Engineer: The target is a molybdate transport system regulatory protein from Cytophagales, possibly just one domain. The site is a helical surface, and the binder is a nanobody.

Target: MAYKVKSRLWLESDEEMLLGMGRLRLLKALQVCGSISGAAKELGMSYRKAWHLIDSSNSHSKQPLVEKSTGGKNGGGAKLTPYGEKLLSNFEHLAAKCETFLEEEMDKMDWS

Starting binder: EVQLVESGGGLVQAGGSLRLSCVASGIKSFRYSTAWYRQPPGNERDWVATIGYWLTIYADSVKGRFTVSRDNAKNTLYLQMNSLEPEDTATYYCWDEYNKIWGQGTLVTVSS

Computed backbone of the complex, before any changes:
Amino acid sequence: MAYKVKSRLWLESDEEMLLGMGRLRLLKALQVCGSISGAAKELGMSYRKAWHLIDSSNSHSKQPLVEKSTGGKNGGGAKLTPYGEKLLSNFEHLAAKCETFLEEEMDKMDWS
Amino acid sequence: EVQLVESGGGLVQAGGSLRLSCVASGIKSFRYSTAWYRQPPGNERDWVATIGYWLTIYADSVKGRFTVSRDNAKNTLYLQMNSLEPEDTATYYCWDEYNKIWGQGTLVTVSS
Repeated sequence: MAYKVKSRLWLESDEEMLLGMGRLRLLKALQVCGSISGAAKELGMSYRKAWHLIDSSNSHSKQPLVEKSTGGKNGGGAKLTPYGEKLLSNFEHLAAKCETFLEEEMDKMDWS
Repeated sequence: EVQLVESGGGLVQAGGSLRLSCVASGIKSFRYSTAWYRQPPGNERDWVATIGYWLTIYADSVKGRFTVSRDNAKNTLYLQMNSLEPEDTATYYCWDEYNKIWGQGTLVTVSS
């Protein structure tokens, strides 16, 4: 039997949540699917809820994270802005480094 | 220098299974988002699956048949392919989203 460490990270702006697990999953799904409806379907949430989260994230960021795109084969026409791509990448880096650090520190400790 | 090397491709009958591996070298820590793509003969590369920090997403054409996984200790990405169909015939590539690097590819041929 081995212990696993878990953590939760979120980014705030003006004391409001900008990015947490749910919003990051939605932004990543949008990046892959190319549409809000596709991302919502993938995550099992309503289109209305997905749009609300995106709108909230856009209003709390220094620049829009998501913009509408011209329609295409992906339907629903939305994509991450360059700023949204950067924030998603930056936060993924932080989360990965945090997880690695925690695992390394756990390995140095006696849990027996 | 980061390099990705795929393996595990080959000839298999329809209904069969294969497991592909993608080994990364030149990296001391984890990848944040990594994907499998495939290129059928004479066609463009198509996205198959993405494994990111918070979620794993599959193309509709492979859902329920393919499973992607990652062993971070070995810097290895896996694609378990079950219930293979002739339409799955393609060269399969792994993609490191962070470093923007493709592997060399491994050929999968599914005979009817």

Analyst: All structures and binding effects here are computed, not measured. Numbering is sequential along each chain, without an antibody scheme.

Engineer: In the first round, does Y32N with E97Y leave binding unchanged?

Analyst: No, predicted binding falls sharply. Binder Tyr32 in CDR1 rests against target Glu92, His93 and Ala96, while Glu97 in CDR3 forms a salt bridge with target Lys28. The variant has no reliable placement, and losing either the ring or the charge could be responsible.

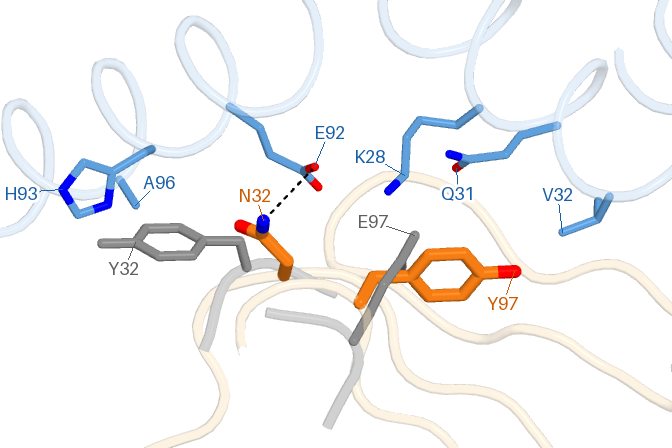
Y32N and E97Y near target Lys28, Glu92 and His93, with old side chains gray, new ones orange and target residues blue. Throughout, dashed lines are the polar contacts of just the one model drawn; the discussion ignores those that don't recur across predictions.

Engineer: If Y32N and Y98N were the only differences from the current lead, would binding hold level?

Analyst: No, it would be expected to decrease greatly. Binder Tyr98 in CDR3 touches and hydrogen-bonds to target His93. Two small asparagines plausibly leave that histidine uncovered, though their positions are uncertain.

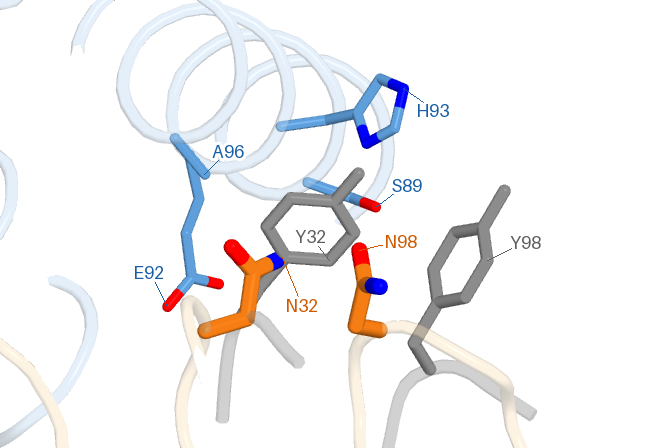
Y32N and Y98N near target Ser89, Glu92, His93 and Ala96.

Engineer: Does W54Y with I57L give the target a stronger partner?

Analyst: No, a far weaker one is predicted, with no dependable pose. In CDR2, Trp54 covers target Met21, Leu24, Arg25, Leu88, Phe91 and Glu92, and binder Ile57 meets target Ala29, Val32 and Glu42. Even conservative replacements alter shape, which may spoil the fit.

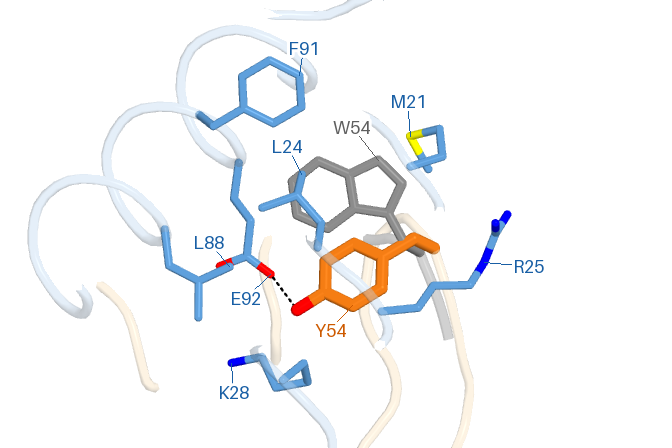
W54Y near target Met21, Leu24, Arg25 and Phe91.

Engineer: What happens when the binder carries S33A and I57L?

Analyst: Predicted binding deteriorates badly, and the pose becomes uncertain. Ser33 in CDR1 hydrogen-bonds to target Lys28 and Glu92. Alanine lacks the hydroxyl, a likely cost, though its effect isn't isolated.

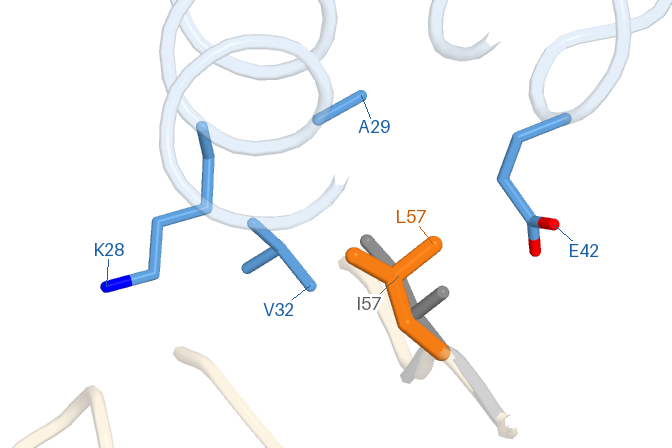
I57L laid onto the earlier design's pose, near target Ala29, Val32 and Glu42.

Engineer: Would skipping S33D with I57V mean missing a better binder?

Analyst: No, computed binding declines steeply. Aspartate may repel target Glu92, and the shorter valine may reach target Val32 less well. Without a trustworthy pose, both remain guesses.

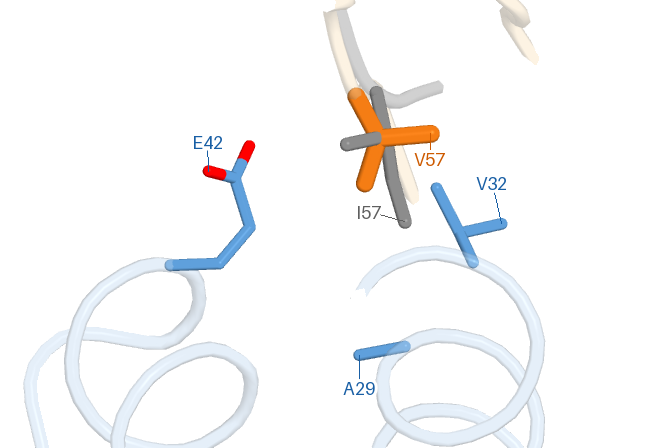
I57V near target Ala29, Val32 and Glu42.

Engineer: Might I57L with Y98R bind more poorly, or better?

Analyst: Poorer binding is expected, though the drop is smaller than in earlier rounds. Arginine replaces the aromatic ring against target His93, perhaps fitting less well, but the new contacts are unresolved.

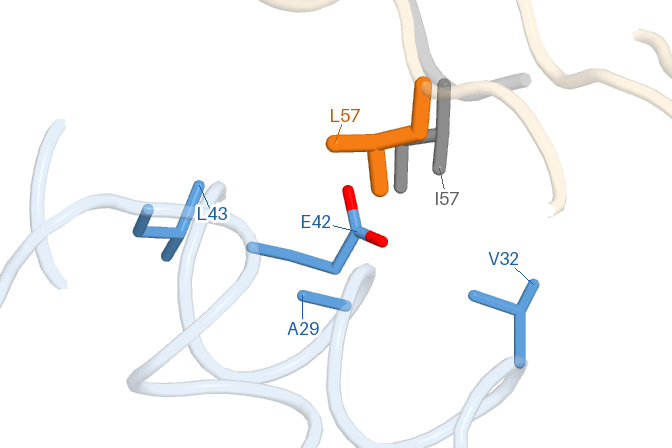
I57L near target Ala29, Val32, Glu42 and Leu43.

Engineer: Does L55W with I57K leave binding unchanged?

Analyst: No, modelled binding drops heavily, so the starting design remains the current lead. Leu55 in CDR2 lies against target Arg25 and Lys28. Tryptophan may crowd them, while lysine brings charge toward nonpolar target Ala29 and Val32. No clear arrangement emerges.

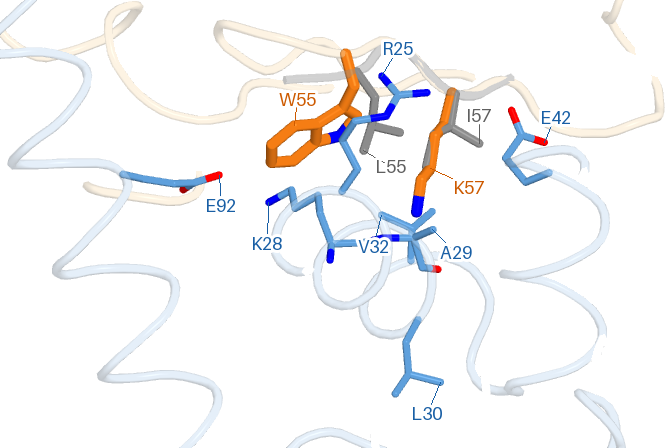
L55W and I57K laid onto the earlier design's pose, near target Arg25, Lys28 and Val32.

Engineer: If G52T were the only difference, would binding remain the same?

Analyst: No, it is predicted to increase, making this the current lead. Gly52 in CDR2 has no lasting target contact, whereas threonine reaches target Lys28, and binder Thr50 now touches target Val32. The added side chain probably fills unused space.

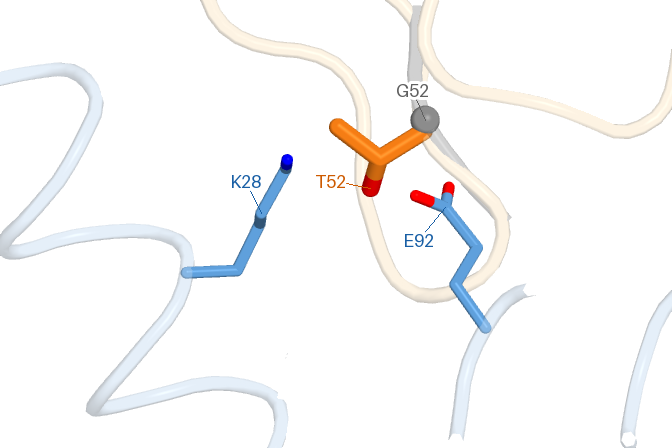
G52T near target Lys28 and Glu92.

Engineer: Does adding W54V and L55Q give the target a stronger partner?

Analyst: Yes, a far stronger one is predicted, and both changes carry forward. Binder Val54 keeps target Met21, Leu24 and Arg25 but gives up Lys28, Leu88, Phe91 and Glu92. Binder Gln55 loses target Lys28 but adds a hydrogen bond to the backbone of Arg25.

Elsewhere, binder Tyr53 gains target Met21 and Leu24, and binder Ser29 bonds to target Thr100, while binder Tyr32 and Thr50 lose contacts. Less bulk and a new polar bond may let CDR2 settle better, but neither change earns the credit alone.

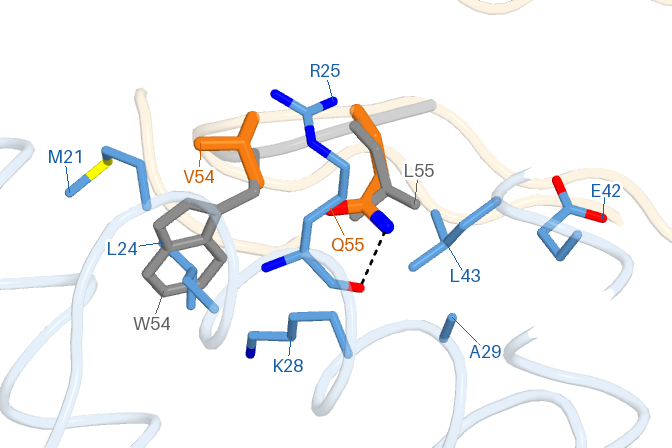
W54V and L55Q near target Met21, Leu24, Arg25 and Lys28.

Engineer: What happens to binding with Y53M and I57L?

Analyst: It is predicted to improve, and both join the current lead. In CDR2, Met53 keeps tyrosine's packing against target Glu92, Ala95, Ala96 and Glu99, but loses Met21, Leu24 and the hydrogen bond to Glu99. Binder Leu57 adds target Lys28, and binder Tyr32 regains target Ala96. Flexible methionine may suit this helix better. I57L also appears in three losing pairs, so a pair's result need not apply to each member.

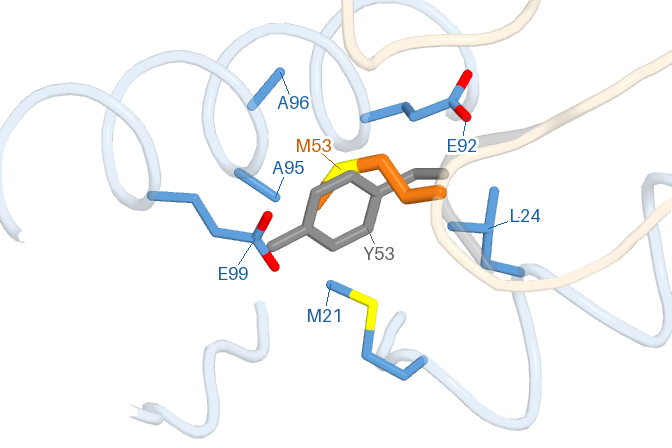
Y53M near target Glu92, Ala95, Ala96 and Glu99.

Engineer: Would skipping R31L mean missing a better binder?

Analyst: No, predicted binding declines. Arg31 in CDR1 forms salt bridges with target Glu99 and Glu103 and a hydrogen bond with Thr100. Leucine makes no consistent contact, suggesting that this acidic patch favors a long, positive side chain.

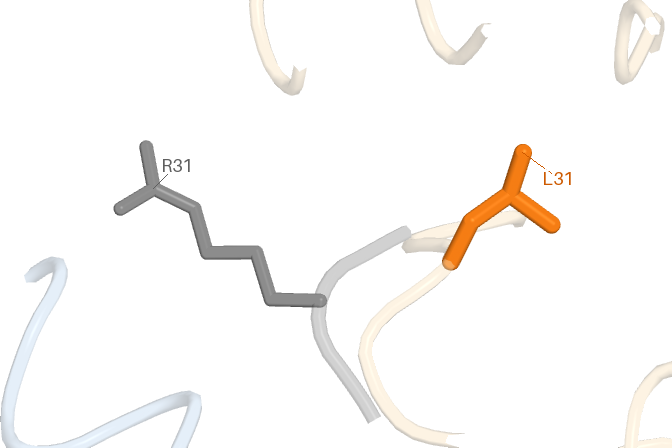
R31L with the old binder laid onto the new pose, and no target residue near enough to draw.

Engineer: Might R31V with M53K bind more poorly, or better?

Analyst: Much poorer binding is expected, with no credible placement. Valine cannot form arginine's salt bridges, and lysine may put charge against target Ala95 and Ala96, where methionine is nonpolar.

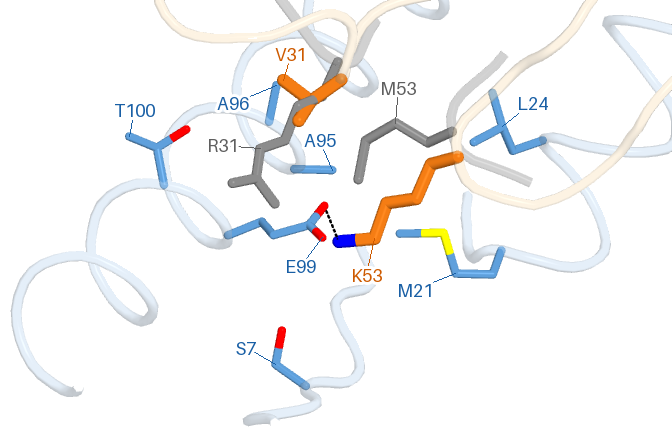
M53K and R31V near target Ala95, Ala96, Glu99 and Thr100.

Engineer: Does S29G with E97Q leave binding unchanged?

Analyst: No, computed binding goes far down. Ser29 in CDR1 hydrogen-bonds to target Thr100 and the backbone of Ala96, and glycine keeps neither bond. Binder Gln97 trades the salt bridge with target Lys28 for a hydrogen bond to target Gln31. That bond, and another from binder Tyr98 to target His93, apparently cannot compensate.

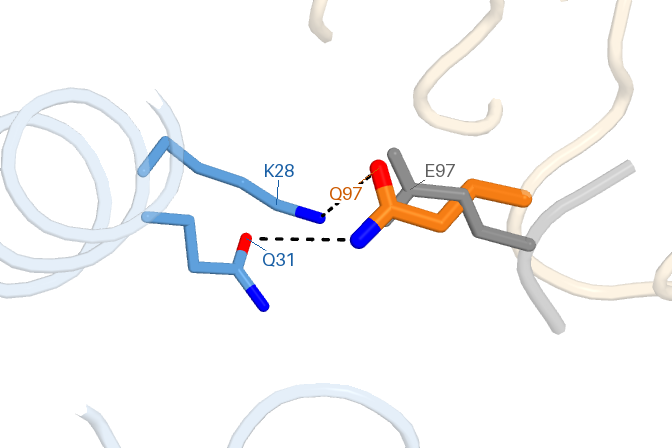
E97Q near target Lys28 and Gln31.

Engineer: If T52V and Y98L were the only differences, would binding hold level?

Analyst: No, a large decrease is predicted. Binder Thr52 leans on target Lys28, and binder Tyr98 on target Ser89 and His93. Both replacements remove a hydroxyl, and leucine also drops the ring, but the pose is too uncertain to show what matters.

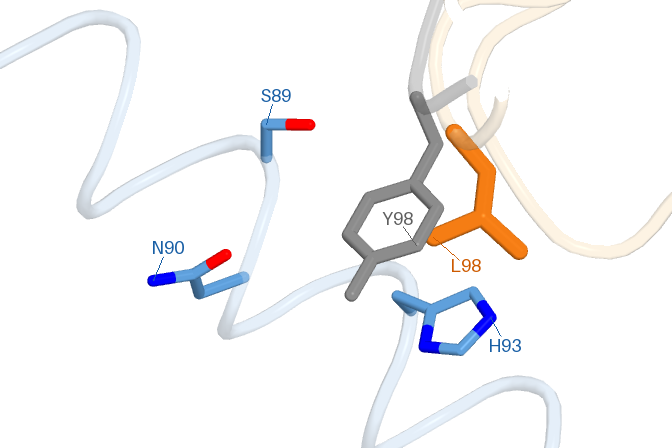
Y98L laid onto the earlier design's pose, near target Ser89, Asn90 and His93.

Engineer: Does T52V alone give the target a stronger partner?

Analyst: No, a far weaker one is predicted, again without a settled pose, so the previous round says little about Y98L. Valine is about threonine's size, with a methyl replacing the hydroxyl. Since glycine is tolerated, wholly nonpolar bulk beside target Lys28 may be the problem, though the contacts don't establish that.

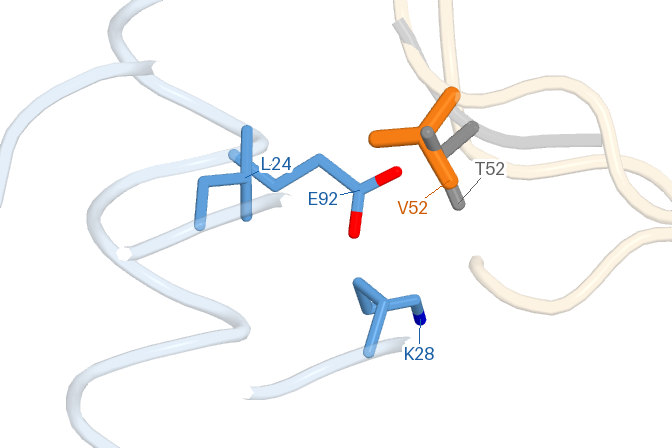
T52V near target Leu24, Lys28 and Glu92.

Engineer: What happens with R31K and Y98A?

Analyst: Modelled binding deteriorates greatly. Binder Lys31 keeps the salt bridge to target Glu103 but loses Ala96, Glu99 and Thr100, while binder Ala98 no longer reaches target Ser89 or His93. Charge alone seems not to reproduce arginine's network, though either change could drive the decline.

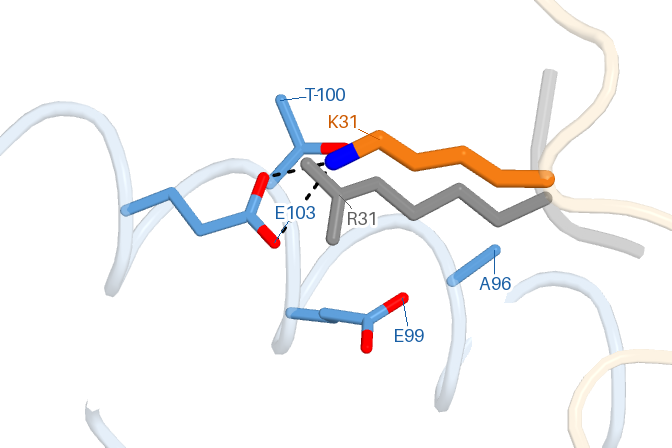
R31K near target Ala96, Glu99, Thr100 and Glu103.

Engineer: Would skipping R31A mean missing a better binder?

Analyst: No, binding is predicted to decline. Alanine loses all of arginine's contacts and, as with leucine, binder Ser29 loses its bond to target Thr100. Arginine may therefore also help position CDR1.

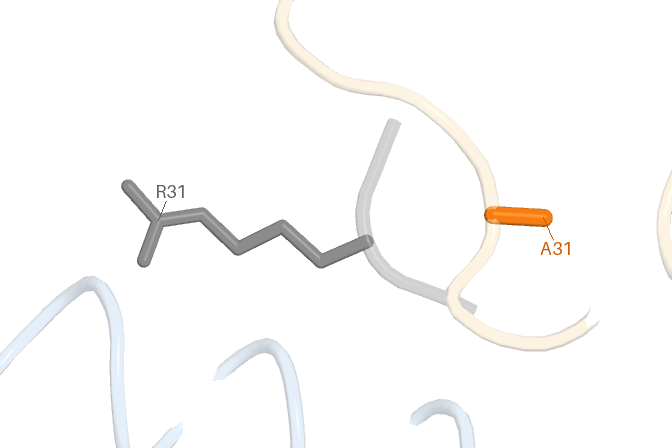
R31A with the old binder laid onto the new pose, and no target residue near enough to draw.

Engineer: Which design is best overall?

Analyst: The one carrying G52T, Y53M, W54V, L55Q and I57L. It has a confidently modelled interface and is predicted to bind far better than the start.

Final binder: EVQLVESGGGLVQAGGSLRLSCVASGIKSFRYSTAWYRQPPGNERDWVATITMVQTLYADSVKGRFTVSRDNAKNTLYLQMNSLEPEDTATYYCWDEYNKIWGQGTLVTVSS

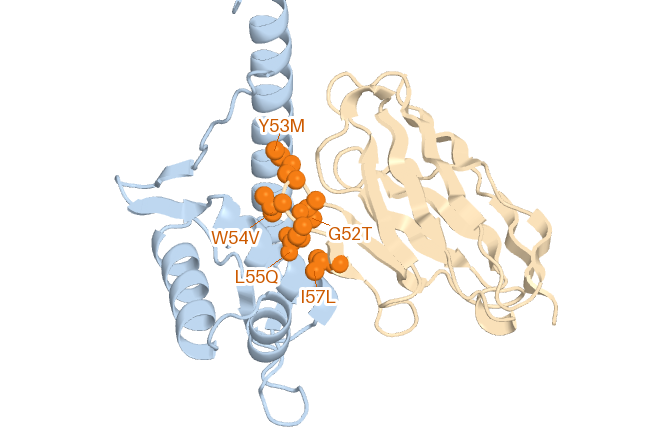
The whole final complex, target pale blue and binder pale orange, with side chains that differ from the start as orange spheres.

Engineer: What does this target want from a binder?

Analyst: The predictions favor matched charges: binder Arg31 against target Glu99 and Glu103, binder Glu97 against target Lys28, and framework Lys63 against target Glu42. They favor small hydrogen-bonding serines at binder positions 29 and 33, and tyrosines at 32 and 98 around target His93. In CDR2, they prefer polar Thr52 and Gln55 alongside nonaromatic, hydrophobic Met53, Val54 and Leu57.

They argue against valine at binder position 52 and nonpolar replacements for Arg31. Less firmly, since the evidence comes from paired changes, they discourage removing those serines, those tyrosines or Glu97's charge, and adding charge at binder positions 33, 53 or 57.